# A nanobody interface with a Thermus Uma2 family endonuclease

## The starting design

The starting design is a nanobody that lies across a helix and neighbouring strands of a Uma2 family endonuclease from Thermus. All structures and outcomes here are in silico predictions, not measurements.

Target sequence: MGHAVKALRTLSAGEYLAWEETQRERHELVEGVPHAMAGASRVHNLLVGNLYALLRPLARARGCRLYSETVKLRIGESTFYYPDLMLVCAGDPPHAYYEDQPCLLIEVVSQATEVIDRREKLSRYLGIQSLQGYLLVDSRTRKVEGFLRRGEGWVYALWEGVQGKTIEVPCLGIHISMGQIYEDTGIPEDTGGQLKTDQI

Starting nanobody: QVQLVESGGGLVQPRGSLRLSCAASGFISSIVLISWYRQAPGKEREMVSTINLGVDKTNYSDSVKGRFTISRDNAKNTVYLHMNSLKPEDTAVYYCNALAIGENPWGQGTQVTVSS

Structure prediction before any mutation:
Amino acid sequence: MGHAVKALRTLSAGEYLAWEETQRERHELVEGVPHAMAGASRVHNLLVGNLYALLRPLARARGCRLYSETVKLRIGESTFYYPDLMLVCAGDPPHAYYEDQPCLLIEVVSQATEVIDRREKLSRYLGIQSLQGYLLVDSRTRKVEGFLRRGEGWVYALWEGVQGKTIEVPCLGIHISMGQIYEDTGIPEDTGGQLKTDQI
Amino acid sequence: QVQLVESGGGLVQPRGSLRLSCAASGFISSIVLISWYRQAPGKEREMVSTINLGVDKTNYSDSVKGRFTISRDNAKNTVYLHMNSLKPEDTAVYYCNALAIGENPWGQGTQVTVSS
């Protein structure tokens, strides 16, 4: 999540969309409070690019729309996020600048965010009726976490290293490998595993 | 880490009621969902009900809709499963499960038996 913008009052969706169009930086809106987004690292960009390249042909074949980075996700009246990747497989686009019925969300993460912030975003995403999966791709180590819908419930999955099983990609009926996701990033294969060194 | 302890199971007559409790402890601020699952002898574990704690949304399997209600007491860090109109096919071990940041723990289970 980006940095909160100092504001005297909350913004409606209409106010936010009009206001943000005039800003130099993108902002997310969380319960009416805008938050400026930080720029992305080179590794973040490579991961988004790898995922987009892997998934785009399959999304197209299934009639799904796949977006990278700059399309908003609207949740309810007053919350807008910018997922790193968003797959939408149902309905016509509701707006030129946002979607609201994602099937899959993917975010590339670089550090531990406060547990409360991660919990709140996760709760909002898992409340989206259309959502079948949410993947968190770590940009510092070879690690992917998944929150995957199973019927009316959800399960947690964790994939580490490049020697693990392939990752289930909801909505598209495929699996992709950790090696494909992390190709050319420069992240060591053992960073997500247990690399033991001599200790004092 | 998050720990979950179920209680409230027992023997009950058909059309009776029970309330199960799932008490959470430890790193409870990381919990996003609490769910009830059940497993009858010889069957796979199945989801019964879930509650999304952040947005206060509940879901139910078709087999229990209208009969079971999931609720929470934030002061006690406890989630309840209110089971009404019980049937022999509801006989199972009921498990509480948490979906939390970084972990997905299970409780030990509590037996519910609906006499035939």
């Amino acid at each position: 999540m980006g940095h909160a913008v100092k504001a005297l009052r909350t913004l409606s969706a209409g106010e936010y969309l009009a206001w943000e169009e005039t800003q130099r930086e993108r902002h997310e809106l969380v319960e009416g409070v805008p938050h400026a987004m930080a720029g992305a690292s080179r590794v973040h960009n490579l991961l988004v690019g790898n995922l987009y390249a892997l998934l785009r042909p399959l999304a197209r074949a299934r009639g799904c729309r796949l977006y990278s980075e700059t399309v908003k996700l609207r949740i309810g009246e007053s919350t807008f996020y910018y997922p790193d990747l968003m797959l939408v497989c149902a309905g016509d686009p509701p707006h030129a600048y946002y979607e609201d019925q994602p099937c899959l969300l993917i975010e590339v993460v670089s550090q531990a965010t406060e547990v409360i912030d991660r919990r709140e975003k996760l709760s909002r995403y898992l409340g989206i009726q259309s959502l079948q999966g949410y993947l968190l791709v770590d940009s510092r180590t070879r690690k992917v976490e998944g929150f995957l819908r199973r019927g009316e419930g959800w399960v947690y999955a964790l994939w580490e290293g490049v020697q693990g099983k392939t990752i289930e990609v909801p909505c598209l009926g495929i699996h992709i490998s950790m090696g494909q996701i992390y190709e050319d990033t420069g992240i060591p294969e053992d960073t997500g595993g247990q690399l033991k060194t001599d200790q004092i | 880490q998050v720990q979950l302890v179920e209680s409230g199971g027992g023997l009950v007559q058909p059309r009776g009621s029970l309330r199960l409790s799932c008490a959470a402890s430890g790193f409870i601020s990381s919990i996003v969902l609490i769910s009830w699952y059940r497993q009858a002898p010889g069957k796979e574990r199945e989801m019964v009900s879930t509650i999304n704690l952040g947005v206060d949304k509940t879901n139910y399997s078709d087999s229990v809709k209208g009969r079971f209600t999931i609720s929470r007491d934030n002061a006690k860090n406890t989630v309840y499963l209110h089971m009404n109109s019980l049937k022999p096919e509801d006989t199972a071990v009921y498990y509480c499960n948490a979906l939390a940041i970084g972990e997905n723990p299970w409780g030990q289970g509590t037996q519910v038996t609906v006499s035939s």

Numbering is sequential along each chain, not by an antibody scheme. Residues named below belong to the binder up to position 104, and to the target above that.

CDR1 and CDR2 follow the target helix, with Val32 against Arg119, Leu122 and Ser123, and Asn52 hydrogen bonded to the Ser123 backbone. CDR3 reaches the strands, where Leu99 rests among Phe147, Trp154, Val155 and Tyr156. Each mutant is built from, and compared with, the best design so far, called the working design.

## The loops along the helix and strands

The first mutant has leucine in place of Lys57, which hydrogen bonds to Gln129 and the Gly127 backbone, and glutamine in place of Gly102, which grazes Glu145 and Tyr156. It is predicted to bind far worse, and no reliable pose emerges. Leucine cannot make lysine's side-chain bonds and glutamine may crowd the strands, but either change could be responsible.

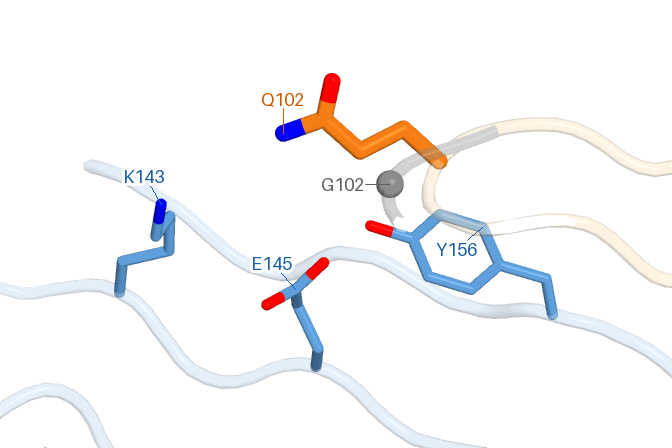
Glutamine in place of Gly102 near Lys143, Glu145 and Tyr156, with the old residue gray, the new orange and the target blue. Only one of the repeated predictions is pictured each time, with dashes for its possible hydrogen bonds; the text goes by what most predictions agree on, which may be fewer bonds.

Methionine in place of Ser30, which brushes Val115 and Arg119, is paired with glycine in place of Asn104, which lies against Tyr156 and bonds to its backbone. The modelled interaction gets weaker. Met30 reaches Val115 and Ile101 gains packing, but Gly104 hardly meets Tyr156, and Phe27 and Leu33 lose their contacts. Giving up the strand hydrogen bond plausibly contributes.

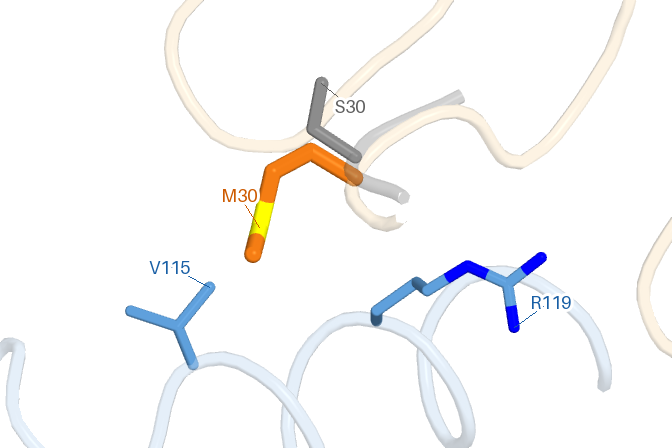
Methionine in place of Ser30, with Val115 and Arg119.

Next come arginine in place of Ser29, whose backbone bonds to Arg119, and glutamate in place of Gly54, which skims Ser123. The predicted effect is strongly negative. Arg29 keeps the backbone bond and touches Ile116, while Glu54 meets Ser123 and forms a salt bridge with Arg119. These apparently favorable contacts do not explain the loss.

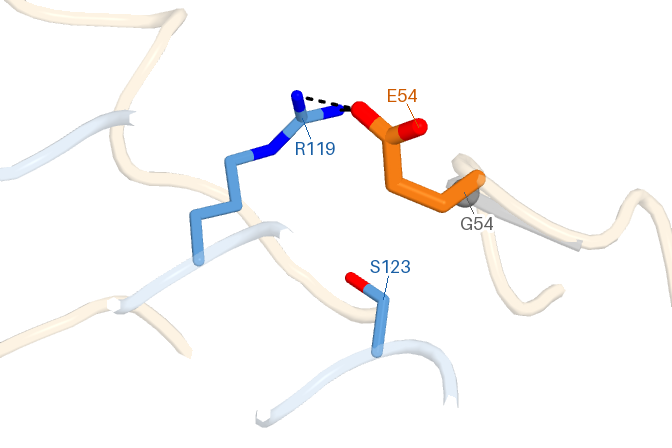
Glutamate in place of Gly54, with Arg119 and Ser123.

Within CDR3, one mutant carries phenylalanine in place of Ile101, which leans on Arg118 and Arg119, and glutamine in place of Asn104, the partner of Tyr156. It outperforms the start in silico and becomes the working design. Phe101 retains both arginines and adds Leu122 and Phe147, while Gln104 bonds to the backbones of Trp154 and Tyr156 and lies against Val155. The ring probably fills a hydrophobic space between helix and strands, and the longer amide reaches more of the strand edge, though their contributions cannot be separated.

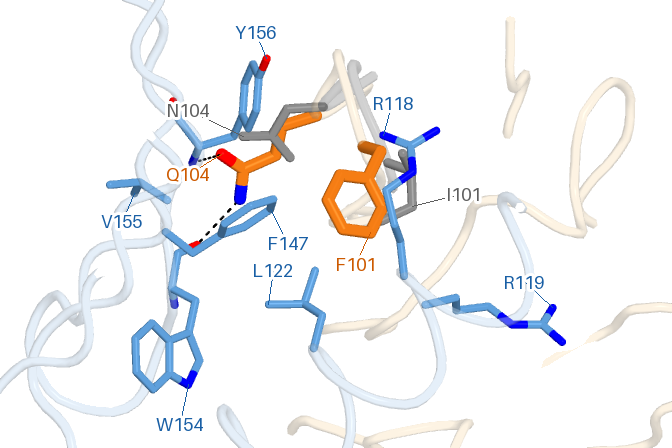
Phenylalanine in place of Ile101 and glutamine in place of Asn104, with Arg118, Arg119, Leu122, Phe147 and Trp154 to Tyr156.

## CDR1 and CDR3

Ser29 now only grazes Val115 and Arg119. Leucine in place of Ser29 is combined with arginine in place of Phe101, the ring between the helix and Phe147. Predicted binding is essentially unchanged, so neither is kept. Leu29 makes a backbone bond to Arg119, and Arg101 lies along Leu136 and Phe147, forming a salt bridge with Glu145. The charge pair may offset the lost helix packing.

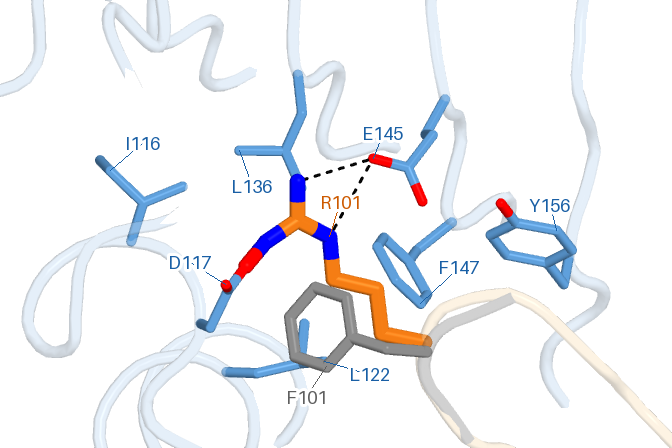
Arginine in place of Phe101, with Leu122, Leu136, Glu145 and Phe147.

Tyrosine in place of Ser29 and glutamate in place of Ser30 alter neighbours that lightly touch Val115 and Arg119. The modelled interaction stays about level, and the working design stands. Tyr29 bonds to Arg119 through its backbone, Glu30 remains marginal, and Leu33 loses Trp154. Neither new side chain seems to find much to hold.

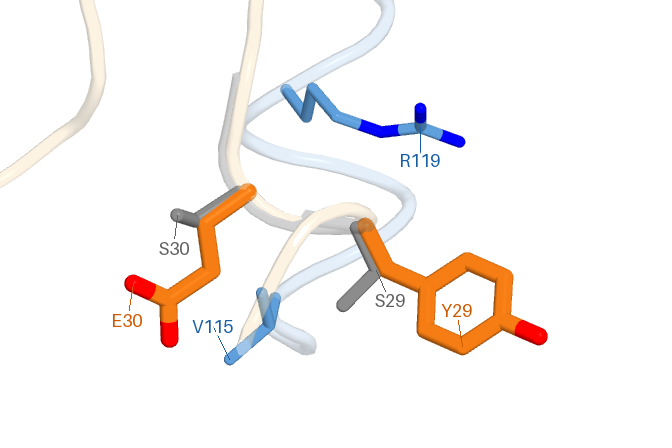
Tyrosine in place of Ser29 and glutamate in place of Ser30, with Val115 and Arg119.

Another mutant has phenylalanine in place of the same peripheral Ser29, and lysine in place of Glu103, which just reaches Tyr156. This is predicted to weaken binding sharply. The pose shifts, neither new residue holds a steady contact, and Gln104 loses its hold on the strand. Since the similar tyrosine was tolerated at position 29, the charge reversal is the likelier cause, although it is not tested alone.

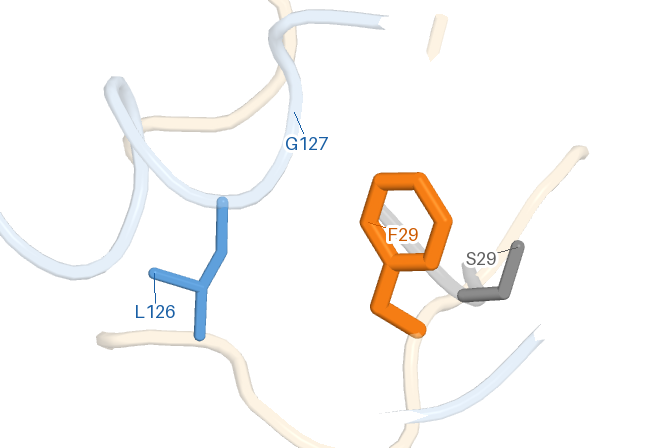
Phenylalanine in place of Ser29, with Leu126 and Gly127 and the old binder laid onto the new pose.

Threonine in place of Ile31, a faint contact of Arg119, accompanies methionine in place of Leu99, which sits among Phe147, Trp154, Val155 and Tyr156. The mutant underperforms by a wide margin in silico. Thr31 has no stable partner, and Met99 keeps all of leucine's neighbours. The contacts say little about why; flexible methionine may fit less snugly, or Ile31 may support its loop.

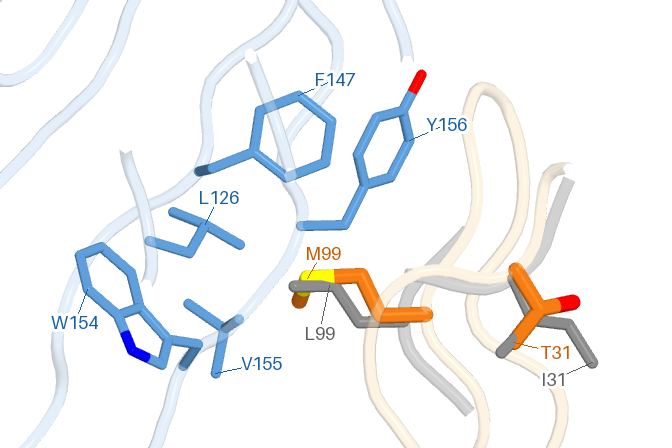
Methionine in place of Leu99 and threonine in place of Ile31, with Leu126, Phe147 and Trp154 to Tyr156.

The same strand contact is varied with phenylalanine in place of Leu99, alongside proline in place of Ser29 at the helix margin. Binding is predicted to be much worse, and the complex cannot be modelled with confidence. Proline could distort CDR1, or the ring could be too bulky. Taken with the methionine mutant, this suggests that position 99 needs leucine's shape as well as its hydrophobicity.

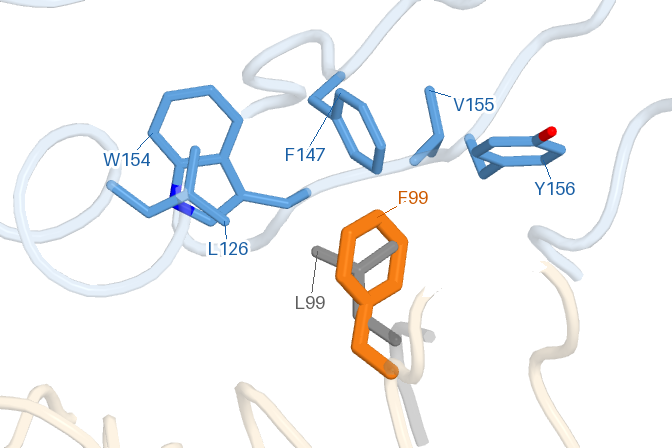
Phenylalanine in place of Leu99, with Leu126, Phe147 and Trp154 to Tyr156.

## Around Ser123 and the strand edge

Methionine in place of Leu33, which contacts Leu126 and Trp154, comes with phenylalanine in place of Gly54, beside Ser123. The predicted effect is negative. Met33 keeps leucine's partners and Phe54 spreads over Arg119, Glu120 and Ser123, but Val55 loses Ser123. Both glutamate and phenylalanine at position 54 accompany losses, so a side chain there may disturb how CDR2 sits.

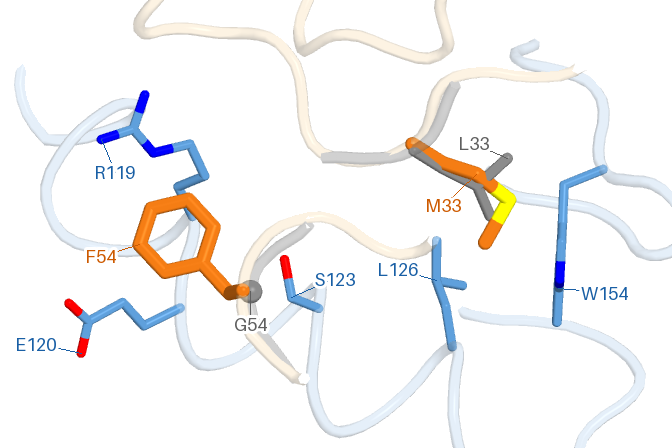
Phenylalanine in place of Gly54 and methionine in place of Leu33, with Arg119, Glu120, Ser123, Leu126 and Trp154.

Val55 rests against Ser123 and Arg124, while Ala100 scarcely meets Phe147 and Tyr156. Glutamine in place of Val55 with methionine in place of Ala100 is predicted to strengthen binding, and both enter the working design. Gln55 preserves the packing and adds a backbone bond to Ser123, whereas Met100 stays marginal. Asn52 trades packing for a further bond to Ser123, and the Gly102 backbone bonds to Tyr156. The gain may come from better seating of both loops, and cannot be assigned to either mutation.

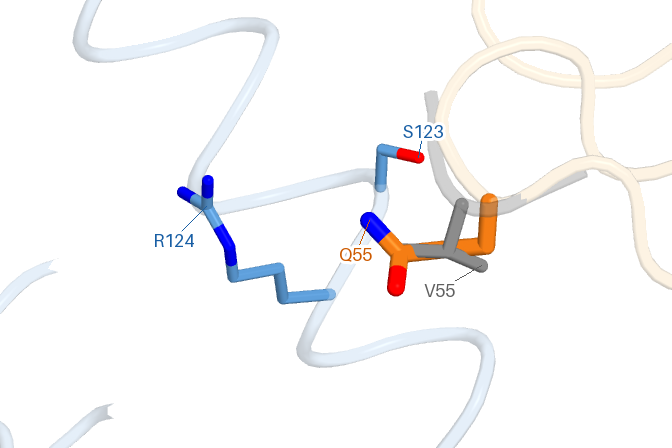
Glutamine in place of Val55, with Ser123 and Arg124.

Aspartate in place of Ser30, which brushes Arg119, is joined by glutamate in place of Gly102, whose backbone holds Tyr156. The modelled interaction gets much weaker. Glu102 keeps that bond and leans on Tyr156, but brings its negative charge close to Glu145. Asp30 makes no lasting contact, and Val32 and Gly54 lose helix contacts. Repulsion may contribute, but uncharged glutamine also accompanied a large loss, so position 102 may simply need glycine's small size or flexibility.

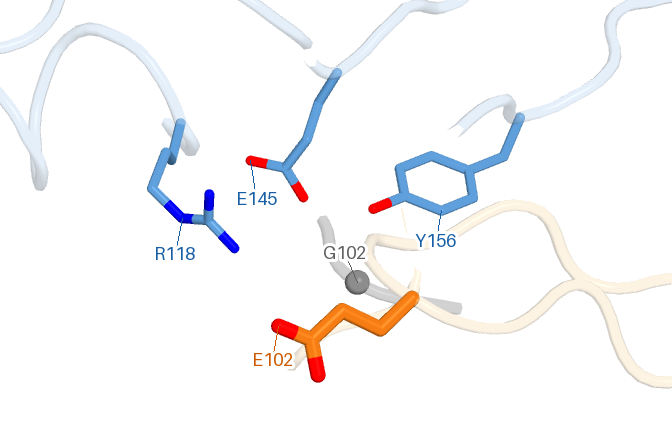
Glutamate in place of Gly102, with Arg118, Glu145 and Tyr156.

Tyrosine in place of Asn52 and serine in place of Gln55 change two residues hydrogen bonded to Ser123. In silico, this mutant underperforms heavily. Tyr52 turns to Leu126 and Gly127, bonding to the Leu126 backbone and to Trp154, while Ser55 only skims Ser123. The new bonds apparently cannot replace the network around Ser123.

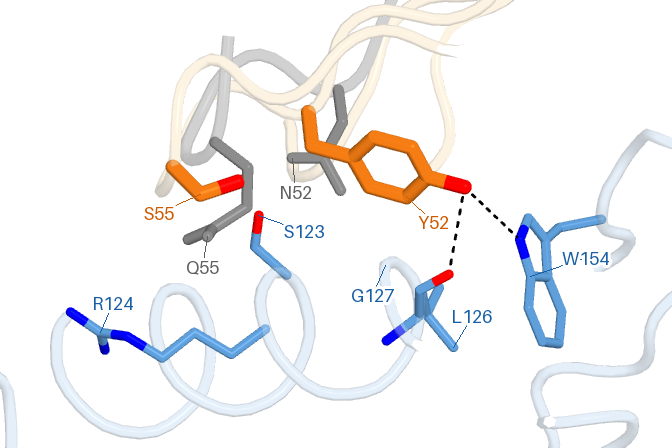
Tyrosine in place of Asn52 and serine in place of Gln55, with Ser123, Arg124, Leu126, Gly127 and Trp154.

## CDR2 and the space beside Phe147

Phe101 now nestles among Arg118, Leu122, Leu136 and Phe147, and Asn59 grazes Glu152. With tyrosine in place of Phe101 and lysine in place of Asn59, predicted binding hardly moves, and neither is adopted. Tyr101 keeps the packing and bonds to the Arg118 backbone, while Lys59 approaches the like-charged Arg149. Both may be neutral, or a gain and a penalty may cancel.

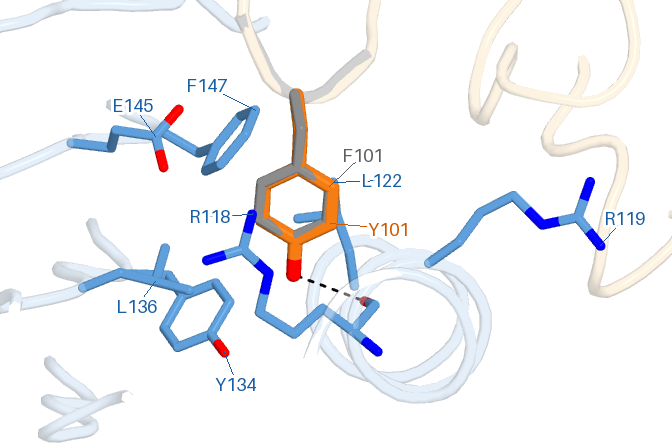
Tyrosine in place of Phe101, with Arg118, Leu122, Leu136 and Phe147.

Arginine in place of Phe101 returns to that space, this time with isoleucine in place of Gln55, the partner of Ser123 and Arg124. The predicted effect is neutral, leaving the working design unchanged. Arg101 again lies along Leu136 and Phe147 and pairs with Glu145. Ile55 keeps its packing, but the backbone bonds from positions 54 and 55 to Ser123 disappear. Arginine seems a workable alternative to the ring, probably because its long stem supplies nonpolar surface.

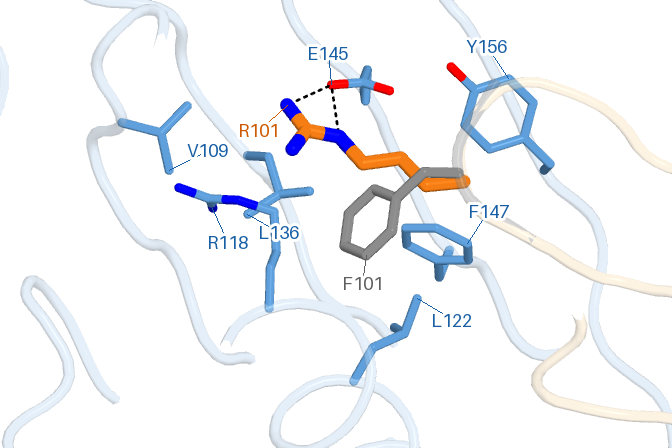
Arginine in place of Phe101, with Arg118, Leu122, Leu136, Glu145 and Phe147.

Lysine in place of Asn52, which bonds to the side chain and backbone of Ser123, is tested with valine in place of Asn59, near Glu152. The mutant is predicted to bind far worse. Lys52 still touches Ser123 but keeps only the bond to its backbone, and Val59 has no steady contact. Gly54 and Gln55 lose their bonds to Ser123, and Leu33 loses Trp154. As with tyrosine, a larger residue at position 52 seems to unsettle this network.

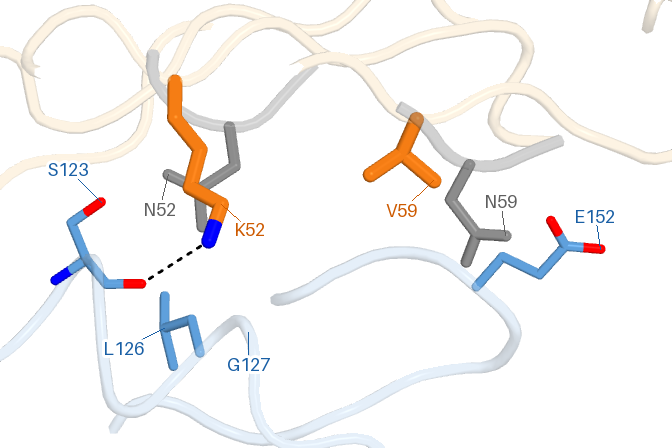
Lysine in place of Asn52 and valine in place of Asn59, with Ser123, Leu126, Gly127 and Glu152.

Leucine in place of Ser29, whose backbone now bonds to Arg119, is combined with isoleucine in place of Gln55, against Ser123 and Arg124. The predicted effect is strongly negative, with no trustworthy pose to explain it. Each mutation appeared earlier in a neutral mutant, both times with Arg101, so tolerance may depend on the rest of the sequence.

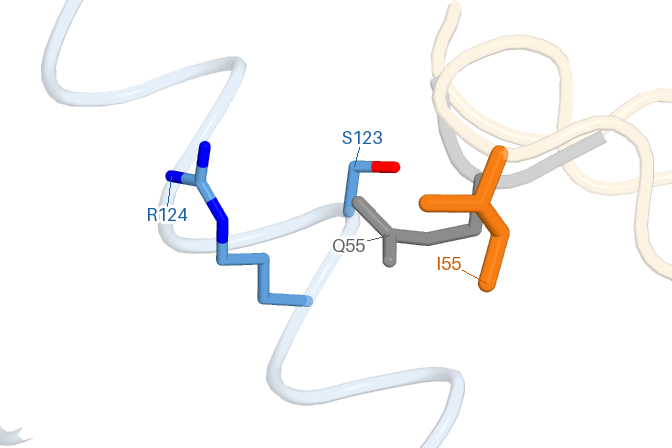
Isoleucine in place of Gln55, with Ser123 and Arg124 and the mutant laid onto the earlier design's pose.

## What the target favors

The best design overall carries Gln55, Met100, Phe101 and Gln104. Its interface is modelled with confidence, and it is predicted to bind far better than the start.

Final nanobody: QVQLVESGGGLVQPRGSLRLSCAASGFISSIVLISWYRQAPGKEREMVSTINLGQDKTNYSDSVKGRFTISRDNAKNTVYLHMNSLKPEDTAVYYCNALMFGEQPWGQGTQVTVSS

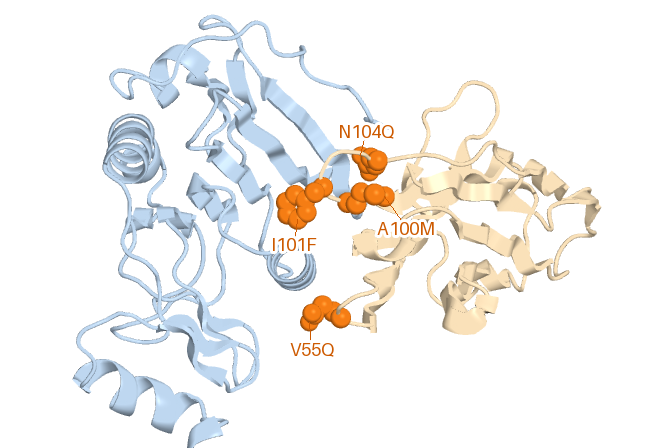
The whole final complex, with the target pale blue, the binder pale orange and side chains that differ from the start as orange spheres.

Because the mutations came in pairs, preferences at single positions remain inferences. On the strands, the predictions favor leucine at binder position 99 against Phe147, Trp154 and Tyr156, and an amide at 104, preferably glutamine, to bond with the target backbone. Position 101 suits a large side chain beside Leu136 and Phe147: phenylalanine, tyrosine, or an arginine that reaches Glu145.

Along the helix, they favor compact Asn52 and the backbones of Gly54 and Gln55 around Ser123, with Lys57 reaching Gly127. Val32 and Leu33 provide hydrophobic contact with the helix and Trp154.

The predictions argue against side chains at 54 and 102, larger residues at 52, substitutes for Leu99 and charge reversal at 103. Changes at 29 and 30 bring no predicted gain, and an added salt bridge or broader packing is no guarantee of stronger modelled binding.